Substitutions in a nanobody against a Bacillales ABM domain-containing protein

The target was an ABM domain-containing protein from Bacillales. The site took in its N-terminus, a serine-bearing loop, a neighbouring acidic patch and nonpolar surface on nearby strands and a helix.

Target sequence: MTNLVNNAILKAKAGHEEQLKAELVKMLEPSRNESGCIQYTLHESIEPGVFVFYEIWEDEAALEFHMNTPHFKSYRENIASLVDSREAFRLHKVEQ

Starting nanobody (VHH) sequence: QVQLVETGGGLVQPGGSLRLSCTASGFPFNKHGMNWVRQAPGKGLEWLSRIFAHSGYTKYADSVKGRFTISRDNAKNTLYLQMNSLQPDDTAVYFCARRGAPGPNDIEGLDSWGQGTQVTVSS

The predicted pose of the binder on its target:
């Protein structure tokens, strides 16, 4: 049995990179405060305008709770005009 | 019936160490995140640490990071808290608590609690 990994990949509209980054940073503290959150890390691609959340959740119920929080809903509303795309992948770690 | 029983509290001098244990029964221990919470005299609850189910990731409150270590032994249904470098403001009743549902902070969603064990740090 493993914890649930979620990757969310966001591509900013041209000219909105810093605005998007600012909105994504707001997610860090409230998400990390959730009792089911193991890790919540934001990375910026070395090329500008692509951002990745790397998330580890205790289980699927923890991720479902996260997606129904006010901070998640606010973030989705606030970034809607700033992104070209957002994709999310629920993942399990591949072990040797 | 869910039961959590804390042991290992006591009196210790400043700078000293204690190891608390919490024995669990009545639920599949290995499938739940487990927590330590304390209540100092006249104060509210302070969440200290969690060890998550499955991979055993840990999280700590800033006030105890580096001094306290949470661990679990799923074969013995036992949660531990190793407390080092204890100071007088660590004096509190220490509770073991189970995470039931996810919540927006470290305390909400803790659905089962032990009766607590007293830790007193005094010279």

All structures and outcomes were computed rather than measured, with each effect judged by comparing predicted interfaces. Numbering runs sequentially along each chain, not by an antibody scheme, and residues belong to the binder unless assigned to the target.

At the start, CDR2 lay against target M1 to N3, G36 to I38, I56 and E58. CDR3 met target S35, the acidic pair E58 and D59, and the helix carrying F65. Each candidate was made from, and compared with, the best design so far, called the working design.

1. R99Y replaced a CDR3 arginine that rested against target S35 and formed salt bridges with target E58 and D59. The prediction was that, if tested, it would come out behind the working design. Tyrosine touched target S35 and E58 but made no salt bridge, and backbone hydrogen bonds from G33 and A53 were lost. A rigid, neutral ring probably suited this acidic patch less well than arginine.

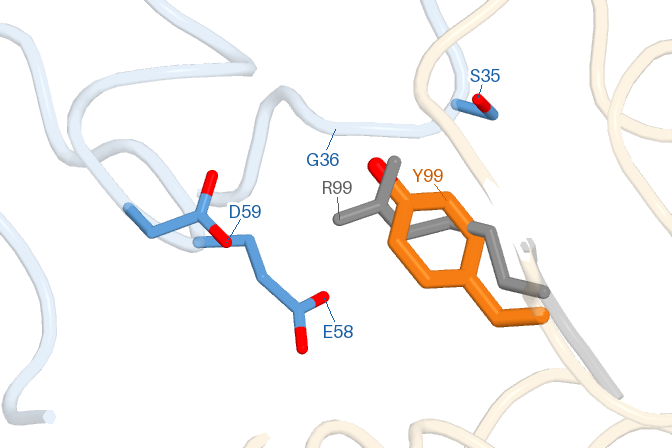
R99Y beside target S35, G36, E58 and D59, with the old side chain gray, the new one orange and target residues blue. Only one of the repeated predictions is pictured each time, with dashes for its possible hydrogen bonds; the description keeps to bonds found in a majority of the models.

2. P104W changed a CDR3 proline that lay against target F65. The predicted binding outcome, relative to the working design, was a large loss. The complex could not be modelled with confidence, so contacts offered no explanation, although tryptophan may simply have been too bulky.

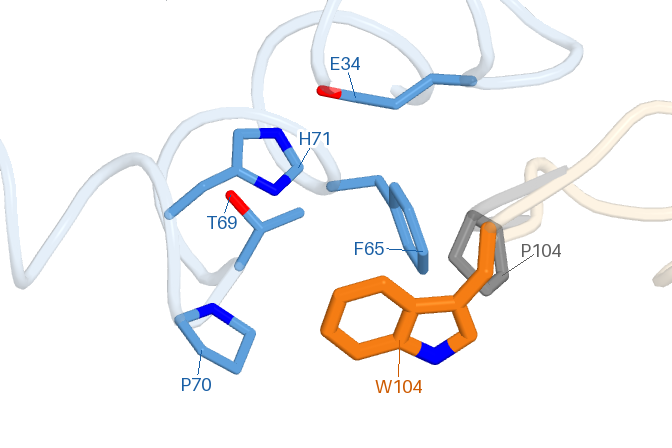
P104W with target E34, F65, T69, P70 and H71.

3. A53K lengthened a CDR2 alanine that touched target E58 and hydrogen-bonded through its backbone to target N3 and E58. In the model it behaved as an improved binder, and it became the working design. Lysine kept those contacts and added packing and a salt bridge with target D59. Meanwhile R99 gave up its bridge to that aspartate, and G33 its bond to target E58. A flexible, positive side chain apparently matched the acidic patch well enough to outweigh both losses.

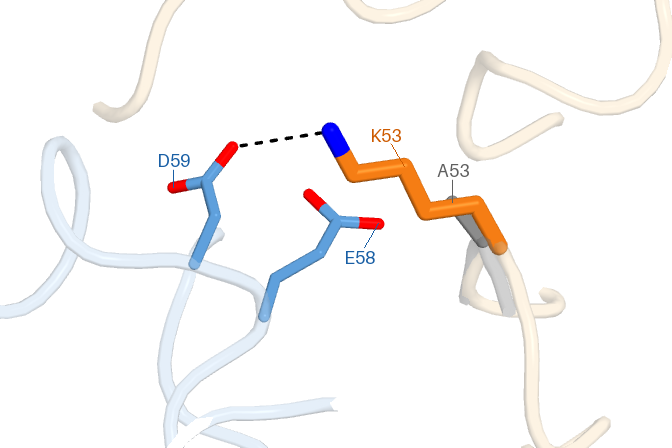
A53K with target E58 and D59.

4. N105G removed a CDR3 side chain that only grazed target N33 and S35. The variant showed poorer predicted binding. Glycine was equally peripheral, but R50 lost its hydrogen bond to the backbone of target S35. The added flexibility may have loosened the loop.

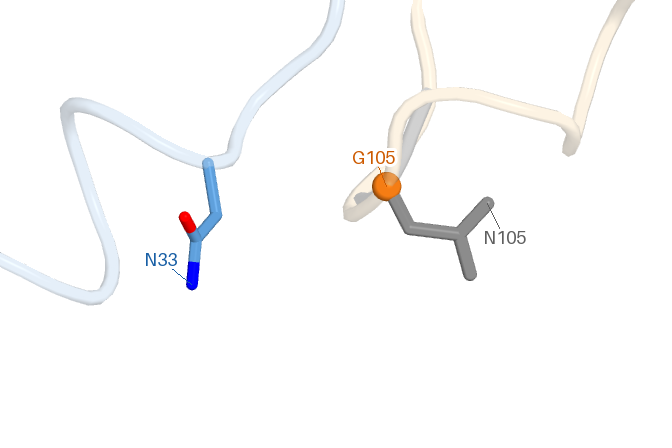
N105G beside target N33.

5. S55T added a methyl group to a CDR2 serine that hydrogen-bonded to target N3. Here predicted binding held about steady, and serine was retained. Threonine made the same bond, presumably because it too carries a hydroxyl.

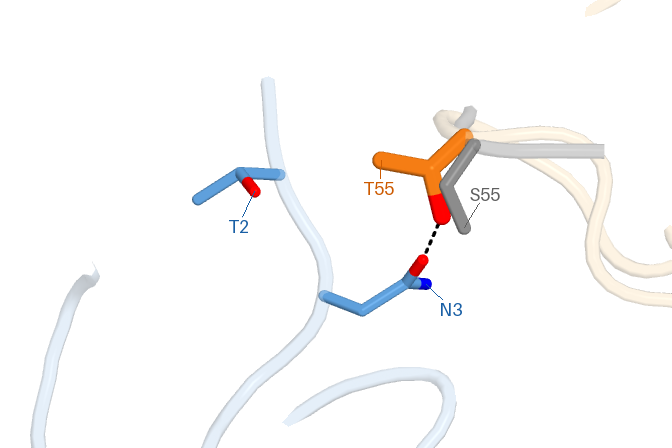
S55T with target T2 and N3.

6. F52D replaced a CDR2 phenylalanine nestled against target G36, C37, I38 and E58. This variant was predicted to be a weaker binder than the working design. Aspartate found a hydrogen bond to target N3 but gave up the ring's packing, and K53 lost its backbone bonds. New contacts from R50 and P102 did not compensate, suggesting that this surface needed broad nonpolar cover.

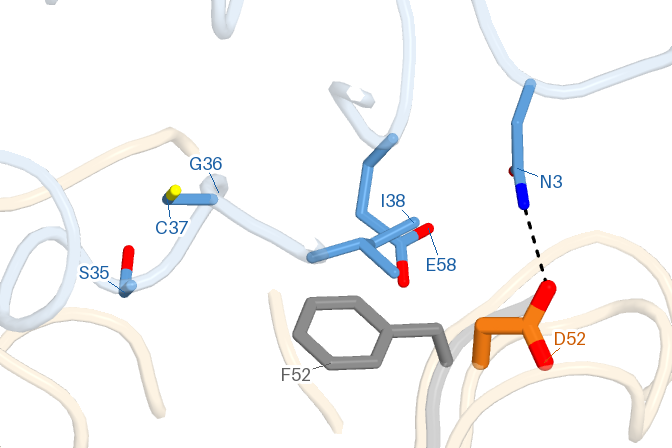
F52D with target N3, S35 to I38, and E58.

7. K53A+Y57D removed the lysine that bridged to target D59, along with a CDR2 tyrosine resting on target I38 and I56. If tested, the pair would be expected to fall far behind the working design. No reliable arrangement of the complex emerged. Undoing the earlier gain while placing a charge beside two isoleucines could have hurt twice, but this candidate did not separate the effects.

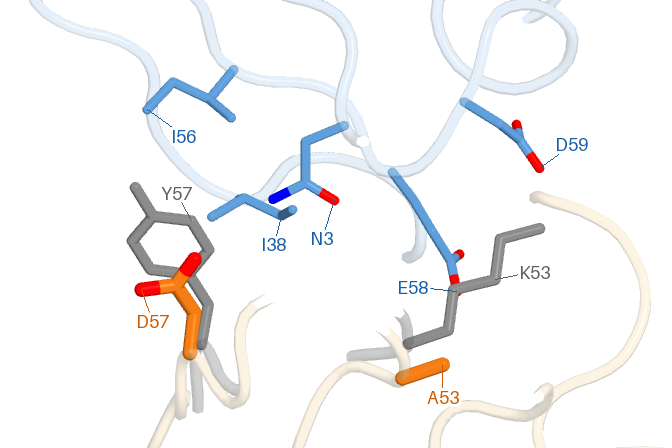
K53A+Y57D with target N3, I38, I56, E58 and D59.

8. S55D put a negative charge in place of the serine bonded to target N3. Against the working design, the computed outcome was roughly a wash, and serine stayed. Aspartate preserved the bond, while K53 lost its backbone bonds and Y57 gained contact with target N3. Position 55 seemed to accept various small hydrogen-bonding side chains.

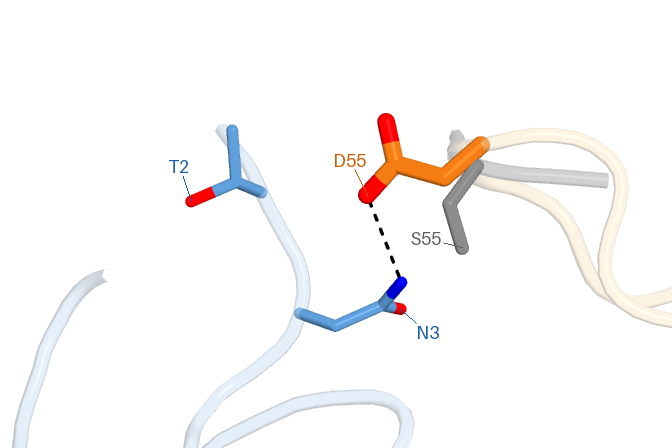
S55D with target T2 and N3.

9. A101N+P102T changed two CDR3 neighbours, an alanine that brushed target S35 and a proline seated against target A62 and F65. The variant behaved in the model as a severely compromised binder. Its position on the target was too uncertain for contacts to be read. Losing proline's rigidity and nonpolar surface was a plausible cause, though the asparagine could also have been responsible.

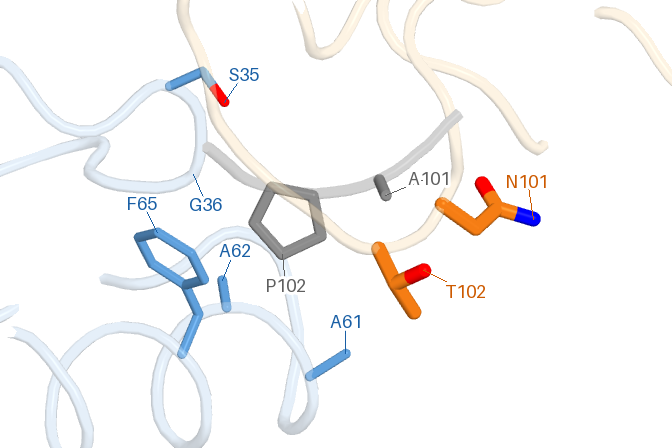
A101N+P102T, laid onto the earlier design's pose, with target S35, G36, A61, A62 and F65.

10. Y57R+G103L replaced the tyrosine on target I38 and I56 and a CDR3 glycine whose backbone hydrogen-bonded to target S35. The variant showed much poorer predicted binding. The model could not settle on a complex, and neither substitution could be blamed alone. Arginine may have suited the isoleucines poorly, or leucine may have strained the loop.

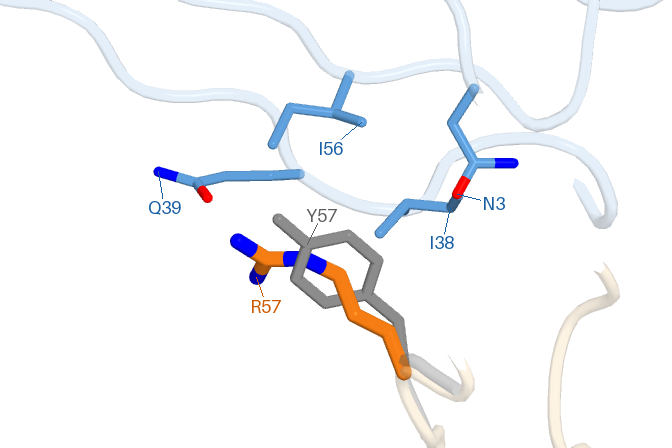
Y57R with target N3, I38, Q39 and I56.

11. G33L added a side chain to a CDR1 glycine that by then made only faint contact with target E58. In this case modelled binding worsened. Leucine merely skimmed target S35 and E58. K53 gained a salt bridge to target E58 but lost its packing there and its backbone bonds, while Y57 and R99 picked up contacts. The extra bulk probably shifted CDR2 while contributing little itself.

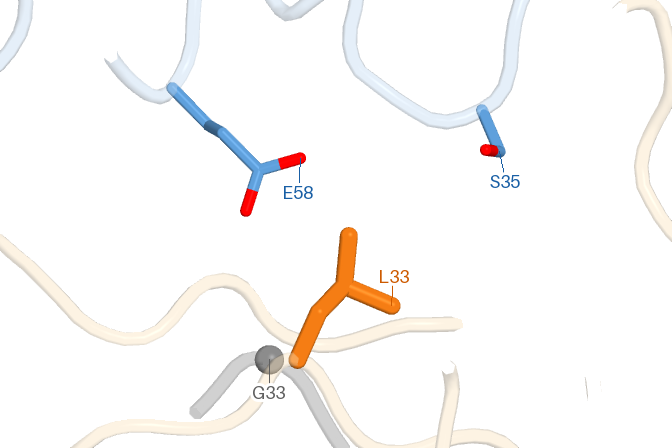
G33L with target S35 and E58.

12. P104L exchanged the CDR3 proline on target F65 for leucine. This variant was a stronger predicted binder than the working design and was carried forward alongside A53K. Leucine kept the contact with target F65 and also reached target T69. Taken with the tryptophan result, this suggested room for a medium-sized aliphatic side chain but not a large, rigid ring system.

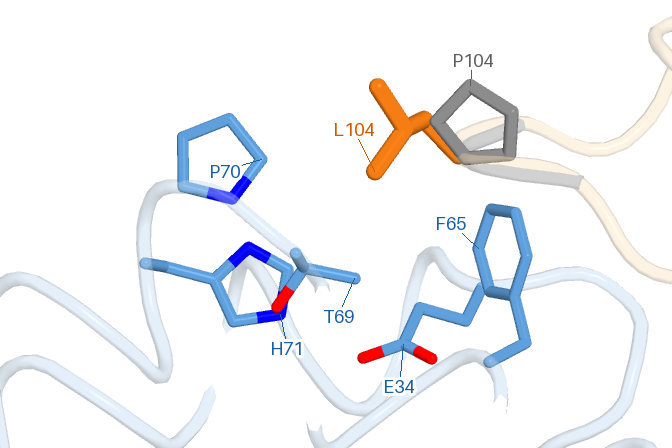
P104L with target E34, F65, T69, P70 and H71.

13. Y57D, now on its own, replaced the tyrosine lying across target I38 and I56. If tested, it would be expected to trail the working design. Aspartate touched only target I38. K53 and S55 lost backbone bonds to target N3 and R99 lost its bridge to target E58, although H54 and R99 gained hydrogen bonds. A short, charged side chain was probably poor cover for the isoleucines.

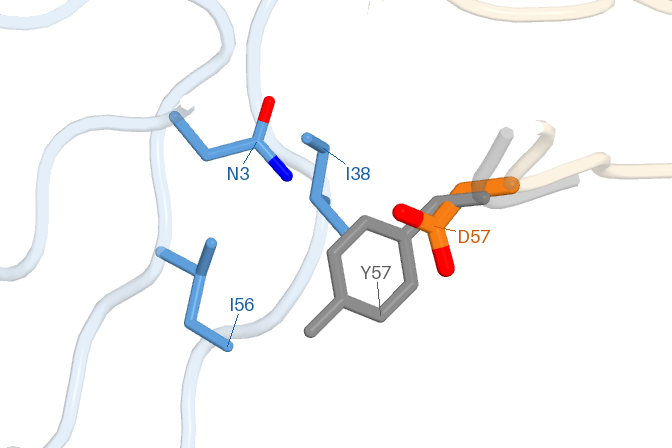
Y57D with target N3, I38 and I56.

14. K53H replaced the lysine that paired with target D59 and bonded through its backbone to target N3 and E58. The predicted outcome, measured against the working design only by computation, was a loss. Histidine retained just the packing against target E58, while F52 slipped from target G36 and C37, and H54 from target M1. Being shorter and mostly neutral, histidine likely could not supply the charge pair, and its ring may have displaced its neighbours.

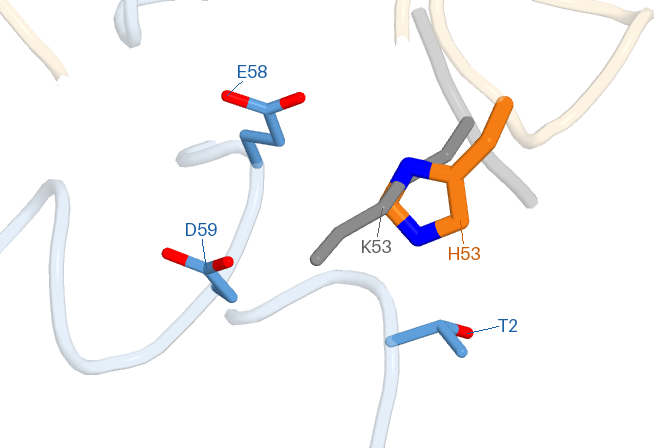
K53H with target T2, E58 and D59.

15. R50E reversed the charge of a CDR2 arginine that leaned on target S35 and hydrogen-bonded to its backbone. In the model it behaved as a binder about equivalent to the working design, which stayed unchanged. Glutamate sat near the like charge of target E58, and F52 and K53 lost contacts. New contacts from Y57, K59 and R99, to target N3, E34 and S35 respectively, may have compensated, but they did not fully explain this tolerance.

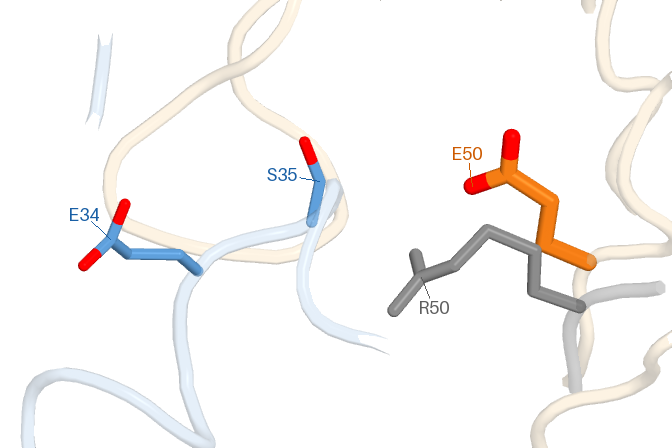
R50E with target E34 and S35.

16. G103I put a branched side chain on the glycine whose backbone bonded to target S35. The variant showed far poorer computed binding. Isoleucine kept those bonds and R99 gained one to the same serine, yet R50 lost its bond there and K53 lost its backbone bonds to target N3 and E58. Bulk at this close approach probably pushed other parts of the interface out of place, which would also fit the earlier candidate containing G103L.

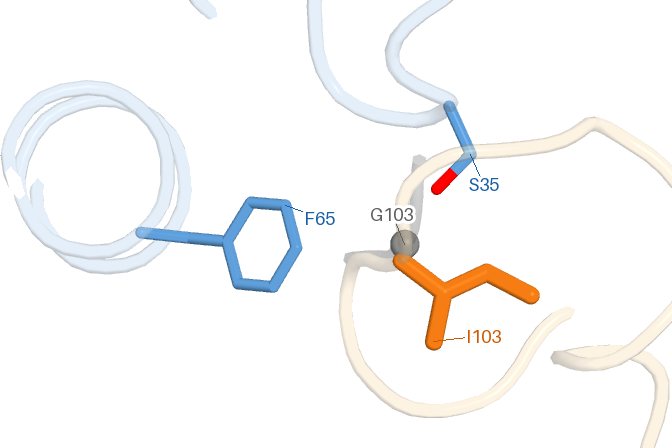
G103I with target S35 and F65.

17. R50K+H54Y changed the arginine at target S35 and a CDR2 histidine lying against target M1, T2 and N3. Here predicted binding improved, and both substitutions entered the working design. Lysine kept the bond to the backbone of target S35 without the packing, and tyrosine covered the same residues as histidine. K59 moved from the backbone of target R32 to that of target C37 and I38, also packing against the isoleucine, while R99 lost its bridge to target E58. The larger ring or the repositioned K59 may have helped, but neither substitution was tried alone.

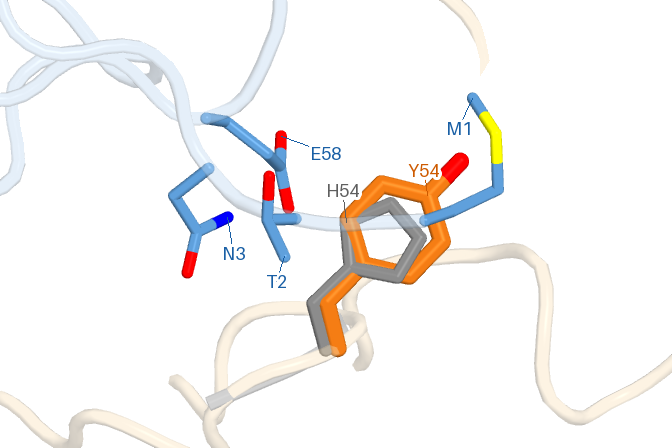
H54Y with target M1, T2, N3 and E58.

18. D106L replaced a CDR3 aspartate in only marginal contact with target N33 and S35. This variant was predicted to be a much weaker binder than the working design. Leucine remained just as marginal, and K59 traded its bond to the backbone of target I38 for one to target R32. These small shifts did not account for so large a loss. The aspartate may instead have supported the shape of CDR3.

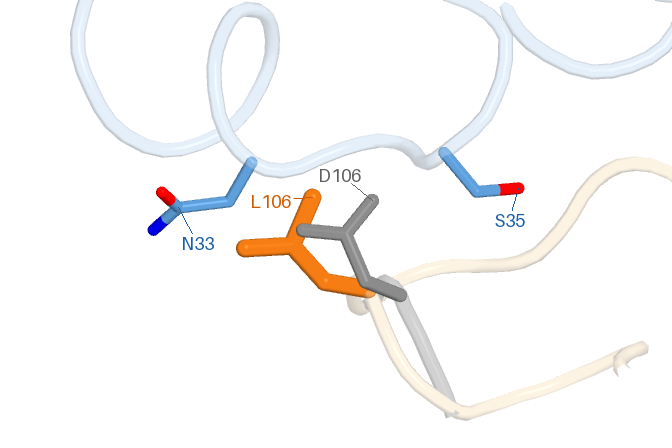
D106L with target N33 and S35.

19. K53Y put an aromatic ring in place of the lysine that engaged target N3, E58 and D59. If tested, it would be expected to finish far behind the working design. Tyrosine left the acidic patch and touched only target M1. F52 lost contact with target G36 and C37, and S55 lost its backbone bond to target N3. As with histidine, a ring here appeared both to forfeit the salt bridge and to unseat CDR2.

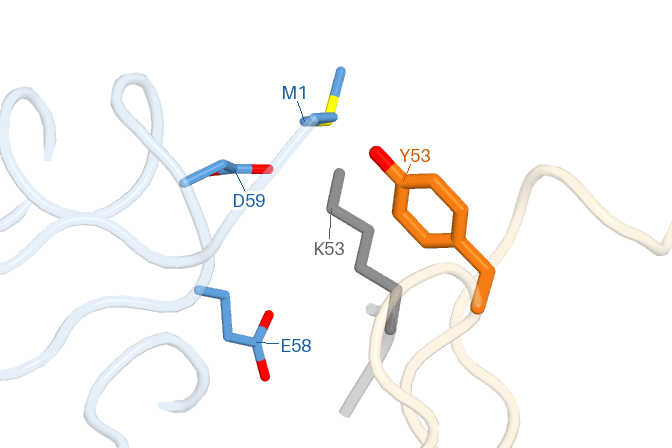
K53Y with target M1, E58 and D59.

The best design overall was candidate 17, which carried R50K+A53K+H54Y+P104L. It was predicted to bind far better than the starting nanobody, and its interface was modelled with confidence.

Final sequence: QVQLVETGGGLVQPGGSLRLSCTASGFPFNKHGMNWVRQAPGKGLEWLSKIFKYSGYTKYADSVKGRFTISRDNAKNTLYLQMNSLQPDDTAVYFCARRGAPGLNDIEGLDSWGQGTQVTVSS

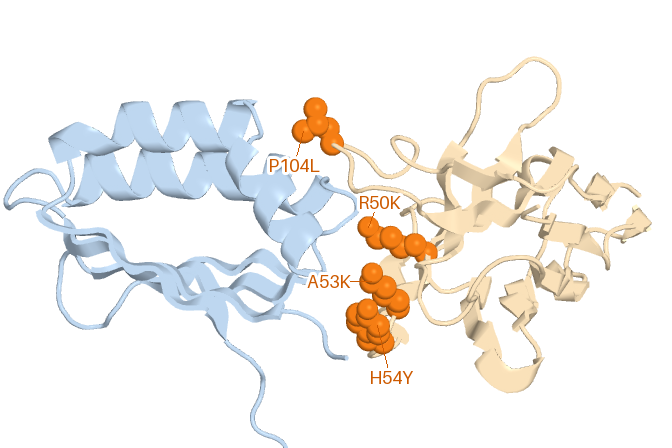
The whole final complex, with the target pale blue, the binder pale orange and the side chains that differ from the start as orange spheres.

In CDR2, the predictions favored lysine at 53, facing target E58 and D59, over alanine, histidine or tyrosine. They favored aromatic side chains over aspartate at 52 and 57, around target I38. Position 55 accepted serine, threonine or aspartate as a hydrogen-bond partner for target N3. Tyrosine at 54, over the target's N-terminus, and lysine at 50 were supported only as a pair, and position 50 tolerated even a charge reversal. K59, which was never varied, bonded to the backbone of target C37 and I38.

In CDR3, the predictions favored keeping arginine at 99 and glycine at 103 against target S35, with leucine at 104 covering target F65 and T69. Proline at 102 also looked worth keeping, though it was changed only together with A101. The substitutions to avoid were rings at 53, tyrosine at 99, tryptophan at 104 and bulky side chains at glycines 33 and 103. The predictions also favored retaining N105 and D106, which hardly met the target but proved costly to replace in the model.